Refining a nanobody against a putative Flavobacteriales endonuclease

The target was a putative endonuclease from Flavobacteriales, possibly a single domain of it: MIEFSEGIYTFYVYILTNKRKTVLYTGITNNLHKRLFQHSTKQNENSFTAKYNVEFLIYYEKFGWIHKAIERENEIKNFSRSKKLKLIRCTNPNLDFWNYLFEM

The starting binder was this nanobody, numbered sequentially along its chain: QVQLVESGGGLVRPGGSLRLSCAASGSISSMLALGWYRQAPGKQRELVARINRYGGPKYADSVKGRFTISRDNAKNAVYLQMNSLKPEDTAVYYCNALSDSTRPYDYWGQGTQVTVSS

Predicted starting complex, target first:
Amino acid sequence: MIEFSEGIYTFYVYILTNKRKTVLYTGITNNLHKRLFQHSTKQNENSFTAKYNVEFLIYYEKFGWIHKAIERENEIKNFSRSKKLKLIRCTNPNLDFWNYLFEM
Amino acid sequence: QVQLVESGGGLVRPGGSLRLSCAASGSISSMLALGWYRQAPGKQRELVARINRYGGPKYADSVKGRFTISRDNAKNAVYLQMNSLKPEDTAVYYCNALSDSTRPYDYWGQGTQVTVSS
């Protein structure tokens, strides 16, 4: 029996943008603080996010179970740009950068 | 569901001080951020001060050095100490709390009027 302690873990499906808000990137992580630091320092310099300076957090959803997070990430990745913006604007109508929520 | 109630607004002469209080109906210790916004007649609502859960305050340039945001988790309250008030500070001031149950969600108070005039 696999131990199910996923209720303790938090999984994030998140959307990043660049400074000018022209690019949208969807990702998944169990540690959004660490992931945002990795994006801001371009620790994977060959990645799409490093190449286009996509580091600014504008949206996320939390999940207690990884399979739900994966399903949601896949769903959002298939959205058109306009559908992603509609989703984001429901909770972040001004596309404010939320990185400060995770700065220690 | 969190309700926010502001108090401490009023009429004050330029150079004076006011302390705004925001009482929350629920725990603020788990909020991602707490803040004060203001809206003057005919203008858009703007950020005045914000504090994240780690105690990192941020201020609008127009209020730096004059305003101080603080929080008291035991009393479920957030405060804005406003010193050296100017007529330009005249506005309705709103308390804001940003929660994170499944995704970020804003709670807003009803606002309190601050008027700075001779």
């Amino acid at each position: 029996m696999i131990e199910f302690s996923e209720g303790i873990y938090t999984f994030y499906v998140y959307i990043l943008t660049n400074k000018r808000k022209t690019v949208l990137y969807t990702g998944i992580t169990n540690n959004l603080h660490k992931r945002l630091f990795q994006h801001s320092t371009k620790q994977n310099e060959n990645s799409f996010t490093a190449k286009y300076n996509v580091e600014f957090l504008i949206y996320y959803e939390k999940f207690g179970w990884i399979h739900k997070a994966i399903e949601r990430e896949n769903e959002i990745k298939n959205f058109s740009r306009s559908k992603k913006l509609k989703l984001i604007r429901c909770t972040n109508p001004n596309l404010d950068f939320w990185n400060y929520l995770f700065e220690m | 569901q969190v309700q926010l109630v502001e108090s401490g607004g009023g009429l004050v002469r330029p150079g004076g001080s006011l302390r705004l209080s925001c009482a929350a109906s629920g725990s603020i210790s788990s909020m991602l951020a707490l803040g004060w916004y203001r809206q003057a007649p005919g203008k858009q609502r703007e950020l005045v001060a914000r504090i994240n859960r780690y105690g990192g305050p941020k201020y609008a340039d127009s209020v730096k050095g004059r305003f101080t945001i603080s929080r008291d988790n035991a009393k479920n309250a957030v405060y804005l100490q406003m010193n050296s008030l100017k007529p330009e500070d005249t506005a309705v001031y709103y308390c804001n709390a940003l929660s994170d149950s499944t995704r970020p969600y804003d709670y807003w108070g009803q606002g309190t009027q601050v008027t700075v005039s001779s």

All structures and effects described here were computed, and none was measured.

The first step combined T102S and Y105K in the binder's CDR3. T102 made a backbone-to-backbone hydrogen bond with target K62, while Y105 had no consistent contact. With both engineered in, the target was predicted to find the binder a tighter partner, and the pair entered the template. S102 kept the bond, which needs no particular side chain, and K105 made no lasting contact, so the contacts did not explain the gain.

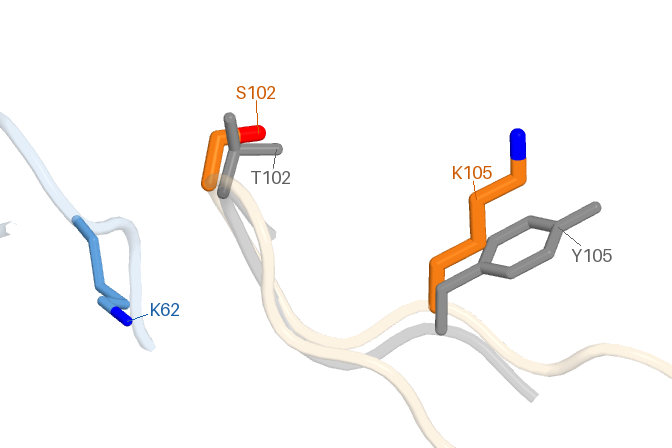
T102S and Y105K with target K62, showing old side chains in gray, new ones in orange and target residues in blue. Each close-up shows one of several predicted models, with close polar atoms joined by dashes; the description keeps to bonds found in a majority of the models.

N52L replaced a CDR2 asparagine that hydrogen-bonded to the backbone of target Y100. Under this replacement, predicted affinity went down, and N52 stayed. The leucine rested against Y100, but the binder shifted and its Y54 lost target E103 and M104. Leucine's side chain cannot hydrogen-bond, so the amide had probably helped position the loop.

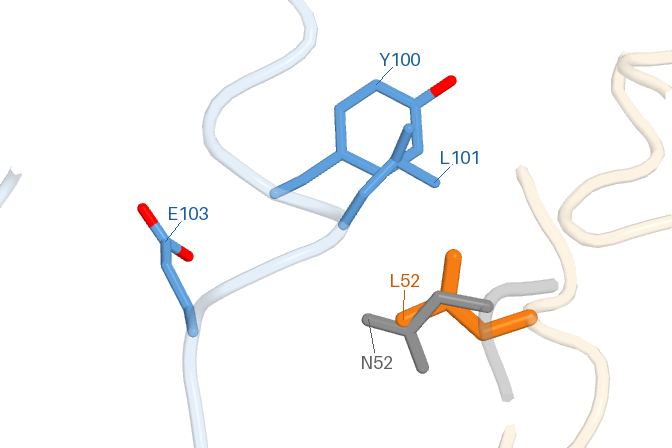
N52L with target Y100, L101 and E103.

S101L enlarged a CDR3 serine that only grazed target Y9. The model rendered the binder about equally potent at binding, and the template was unchanged. The leucine merely brushed target K62, apparently finding little surface to bury.

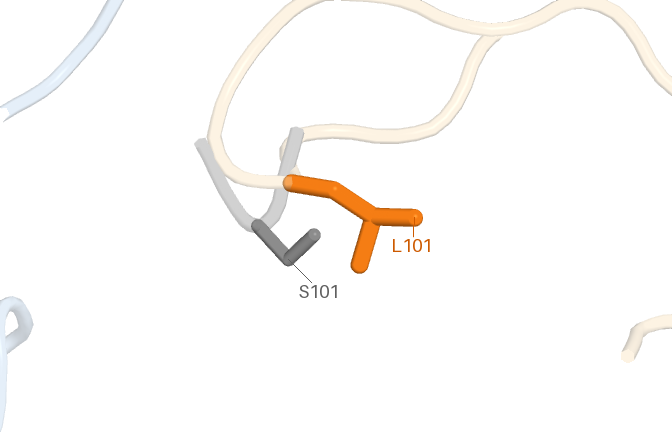
S101L, with no target residue near enough to draw.

Next came A33F, D100Y and R103Q together. A33 in CDR1 lightly touched target Y100 and L101. In CDR3, D100 formed a salt bridge with target K62 and a hydrogen bond to Y60, while R103 formed a salt bridge with target E61 and a hydrogen bond to Y59. The trio left the predicted hold far looser and was dropped. No reliable pose emerged. Lost charge pairing or crowding by the new rings could have been responsible, but the effects could not be separated.

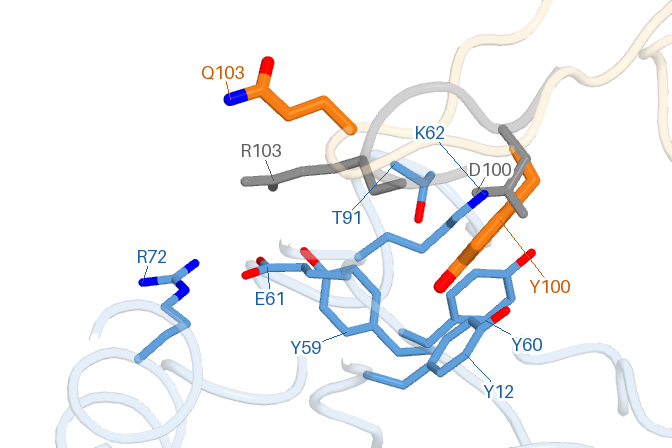
R103Q and D100Y laid onto the earlier pose, with target residues including Y59, Y60, E61 and K62.

Y54F removed the hydroxyl from a CDR2 tyrosine lying against target F102, E103 and M104. Introducing it brought a steep decline in predicted binding, and Y54 remained. The model could no longer place the binder with confidence. The tyrosine's contacts did not explain so large an effect, though a wholly nonpolar ring may suit this spot poorly.

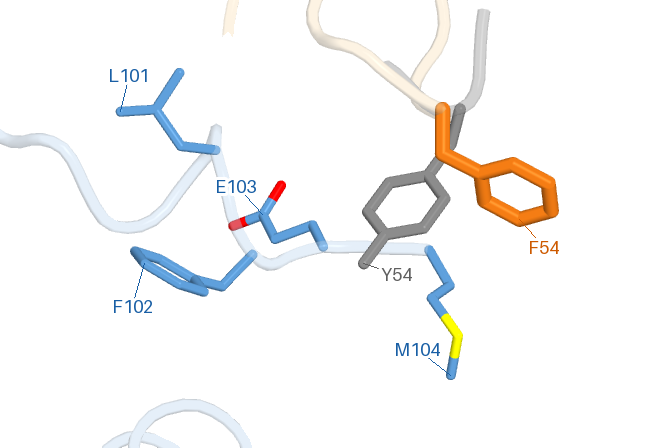
Y54F laid onto the earlier pose, with target L101, F102, E103 and M104.

Y54N exchanged the same tyrosine, with its packing on the target's C-terminal residues, for a small amide. The target was predicted to find this an essentially unchanged partner, and the template kept tyrosine. N54 had no consistent contact, but CDR3 gained packing on target Y59, T91 and W98, perhaps in compensation. Taken with the phenylalanine, this suggested that a polar group mattered more here than a ring.

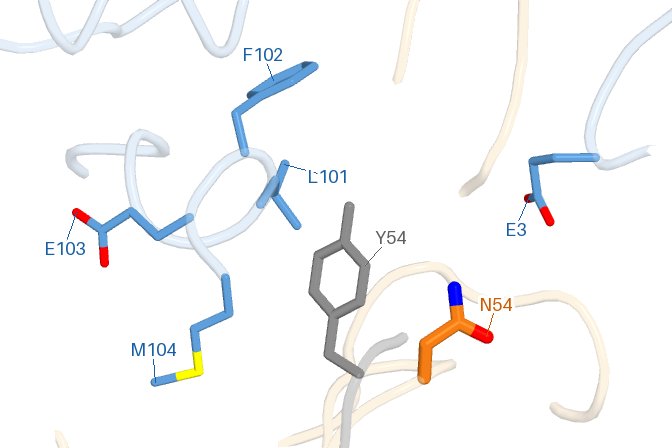
Y54N with target E3, L101, F102, E103 and M104.

The next step made L98I, S102E and P104V in CDR3. L98 lay against target L101, S102 held the backbone bond to target K62, and P104 sat on target Y60 and W98. Computed affinity fell sharply, and none of the three was kept. There was no trustworthy pose to inspect. Branching near the backbone, an added charge or the loss of proline's rigidity might each have disturbed the loop.

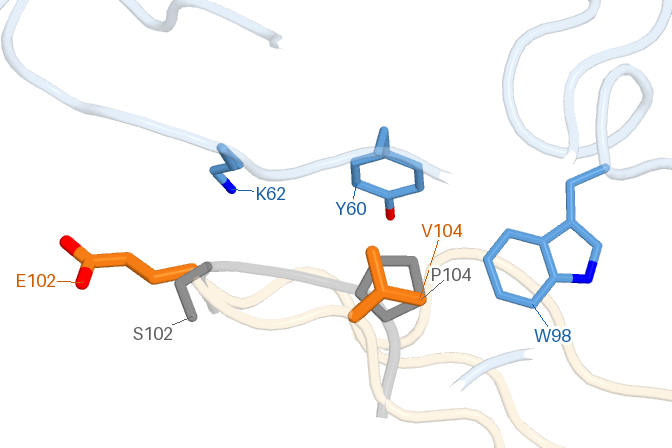
P104V and S102E with target Y60, K62 and W98.

G56R put a long side chain on a CDR2 glycine that had no regular contact with the target. It was predicted to render the binder more potent, and it joined the template. The arginine hydrogen-bonded to the backbone of M104, the target's last residue. Its reach probably supplied a new anchor, and its positive charge would suit a chain end next to the acidic E103.

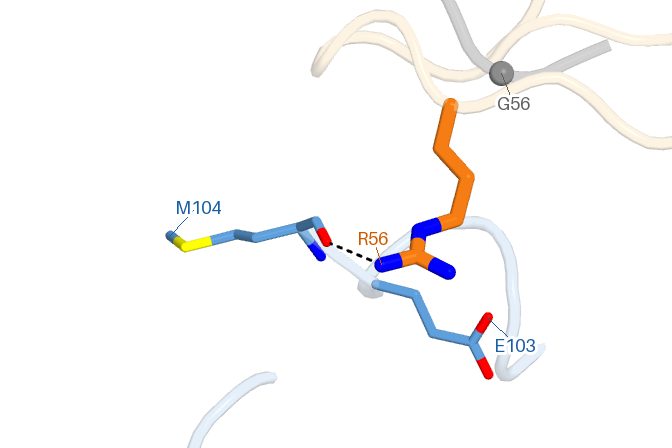
G56R with target E103 and M104.

L98V shortened the CDR3 leucine resting on target L101. This left the modelled hold looser, so leucine was retained. Valine still reached L101, but nearby binder D100 lost its contacts with target Y60 and its backbone hydrogen bond to K62. A shorter, beta-branched residue probably changed how the loop sat.

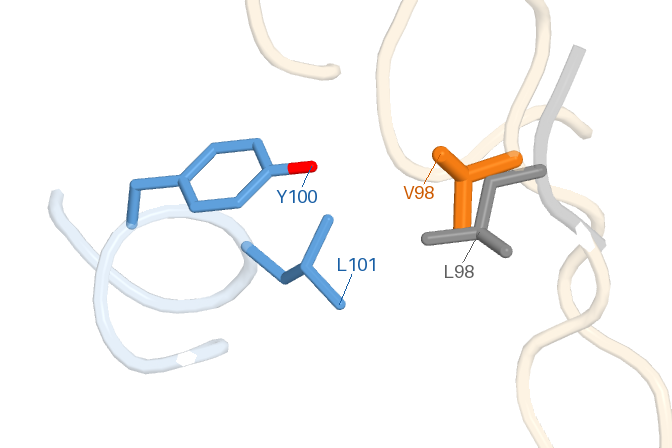
L98V with target Y100 and L101.

L32F, R53K and R56L were then tried together. L32 in CDR1 packed against target Y60 and L101, R53 skimmed L101, and R56 bonded to the backbone of target M104. The result was a large decline in predicted binding, and the template stood. No dependable pose was found. Leucine could not have kept the arginine's side-chain hydrogen bond, and phenylalanine may have been too bulky, but neither was tested alone.

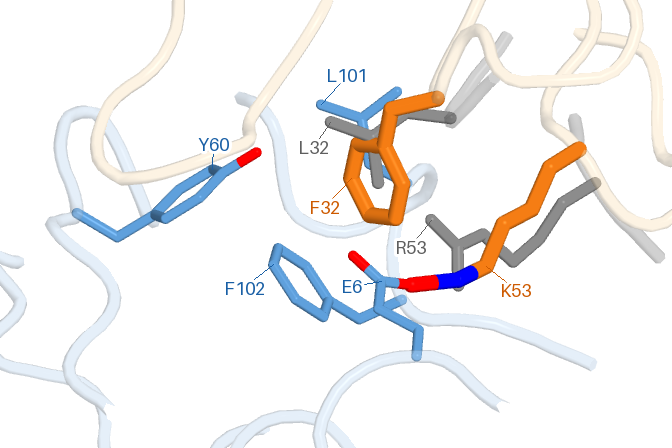
L32F and R53K with target E6, Y60, L101 and F102.

A33I, R50P and K58F followed. A33 just reached target L101, while R50 and K58 in CDR2 both lay against target Y100, with R50 also hydrogen-bonding to it. The target was predicted to find this a far looser partner, and the set was discarded. The complex could not be modelled with confidence. Proline may have distorted the strand at position 50, though any of the three could have contributed.

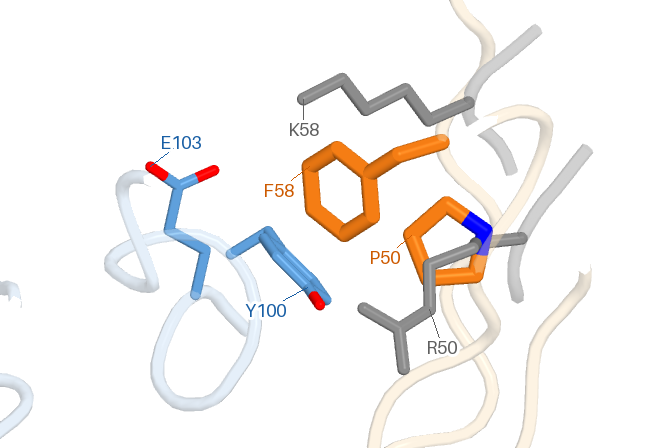
K58F and R50P with target Y100 and E103.

R103P removed the CDR3 arginine that paired with target E61, hydrogen-bonded to Y59 and touched T91, but also lay near the like-charged target R72. Under this replacement, predicted affinity went up, and proline entered the template. P103 packed against Y59 and T91. Binder S102 settled against target E61 and K62, trading its backbone-to-backbone bond for another hydrogen bond to the K62 backbone. A stiffer loop, a snug ring and relief from repulsion plausibly outweighed the lost salt bridge.

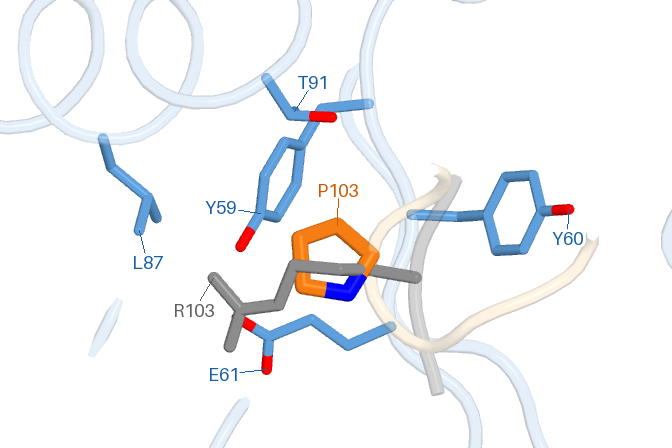
R103P with target Y59, Y60, E61, L87 and T91.

Y54D put an acid in place of the binder tyrosine covering target F102, E103 and M104. The model rendered the binder less potent, and tyrosine again stayed. The pose moved, D54 only grazed target M1, and binder R50 and N52 lost hydrogen bonds to target Y100. Since the similarly sized asparagine had been tolerated in an earlier template, repulsion from target E103 was a likely cause.

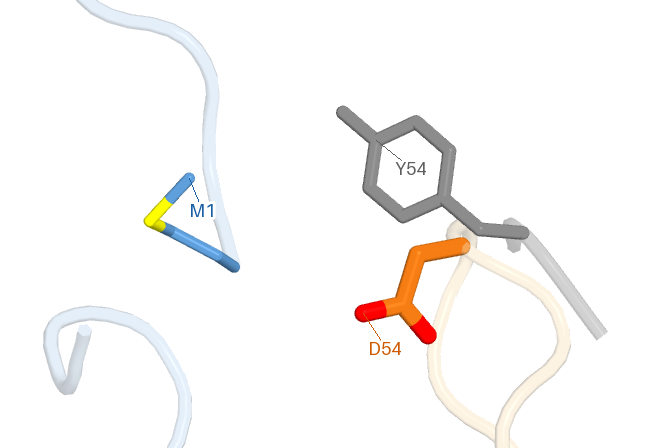
Y54D with target M1, the old binder laid onto the new pose.

P103A replaced the binder proline nestled against target Y59 and T91. It left the predicted hold far looser, and proline was kept. Alanine made only glancing contact with target Y60 and T91, and binder S102 lost its packing and reverted to its earlier backbone bond. Alanine also lacks arginine's charge, so relief from repulsion was evidently not enough, and proline's shape and rigidity probably mattered.

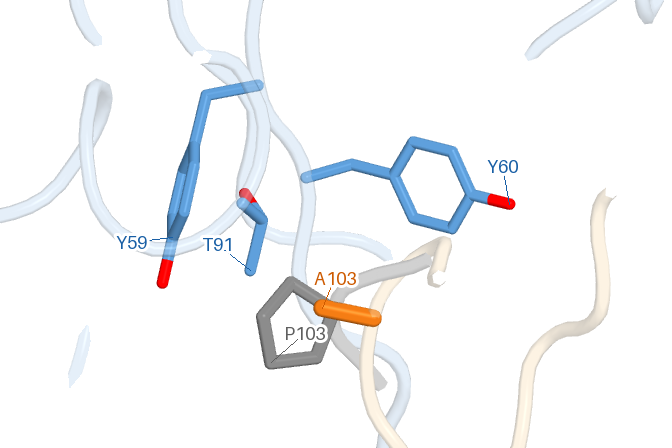
P103A with target Y59, Y60 and T91.

D106N neutralized a CDR3 aspartate at the fringe of target T91. Introducing it gave no real shift in predicted binding, and it was not adopted. N106 gained a hydrogen bond to the T91 backbone, but such a peripheral bond may do little more than replace one to water.

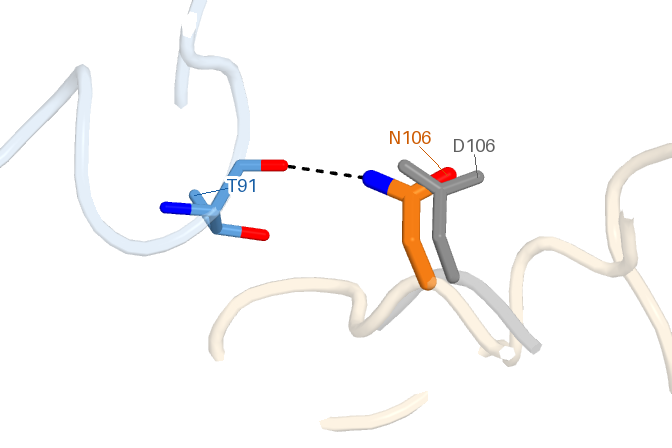
D106N with target T91.

P57L, S101A and D106G altered binder residues that were only lightly engaged, P57 with target Y100, S101 with Y60 and K62, and D106 with T91. The target was predicted to find this a tighter partner, and all three were carried forward. L57 and G106 made no consistent contact, and A101 only brushed K62. Elsewhere, binder A33, R56 and L98 gained packing on target Y100, M104 and W98 respectively, while R50 and N52 lost some contact with Y100. The benefit was probably indirect and could not be assigned to one replacement.

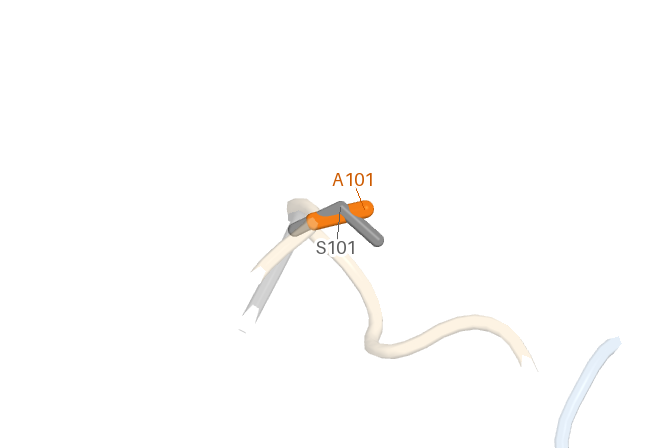
S101A, with no target residue within drawing range.

The best design carried G56R, P57L, S101A, T102S, R103P, Y105K and D106G. It was predicted to bind far better than the start, through a confidently modelled interface.

Its sequence was: QVQLVESGGGLVRPGGSLRLSCAASGSISSMLALGWYRQAPGKQRELVARINRYGRLKYADSVKGRFTISRDNAKNAVYLQMNSLKPEDTAVYYCNALSDASPPKGYWGQGTQVTVSS

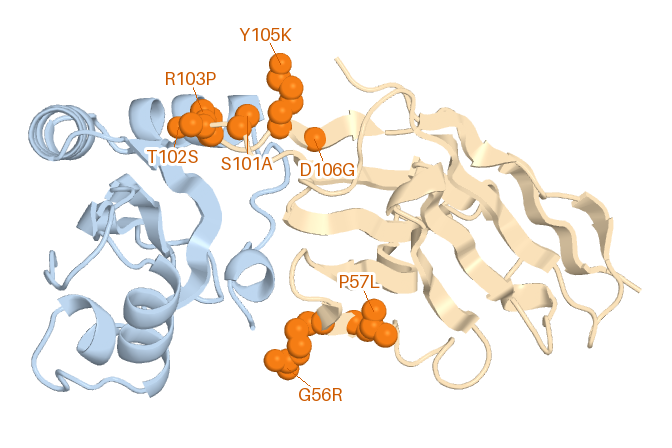
The final complex, with the target pale blue, the binder pale orange and side chains that differ from the start as orange spheres.

The predictions favored a binder that gripped both the target's C-terminal stretch, W98 to M104, and its Y59 to K62 strand with neighboring T91. On the first, they favored leucine at binder 98 against target W98 and L101, and the backbone hydrogen bonds offered by asparagine at 52 and arginine at 56. Binder 54 did best with a neutral side chain bearing a polar group, either tyrosine or asparagine. Binder L32, A33 and R50 packed around target Y100 and L101, but were varied only in combinations.

Along the strand, the favored design used binder D100 to pair with target K62, S102 to bond to its backbone, and prolines at 103 and 104 to pack on target Y59, Y60, T91 and W98. Proline at 103 had the clearest support. The predictions argued against leucine at binder 52, phenylalanine or aspartate at 54, valine at 98 and alanine at 103, and against changing several central contact residues at once, while positions 101 and 106 left room for variation.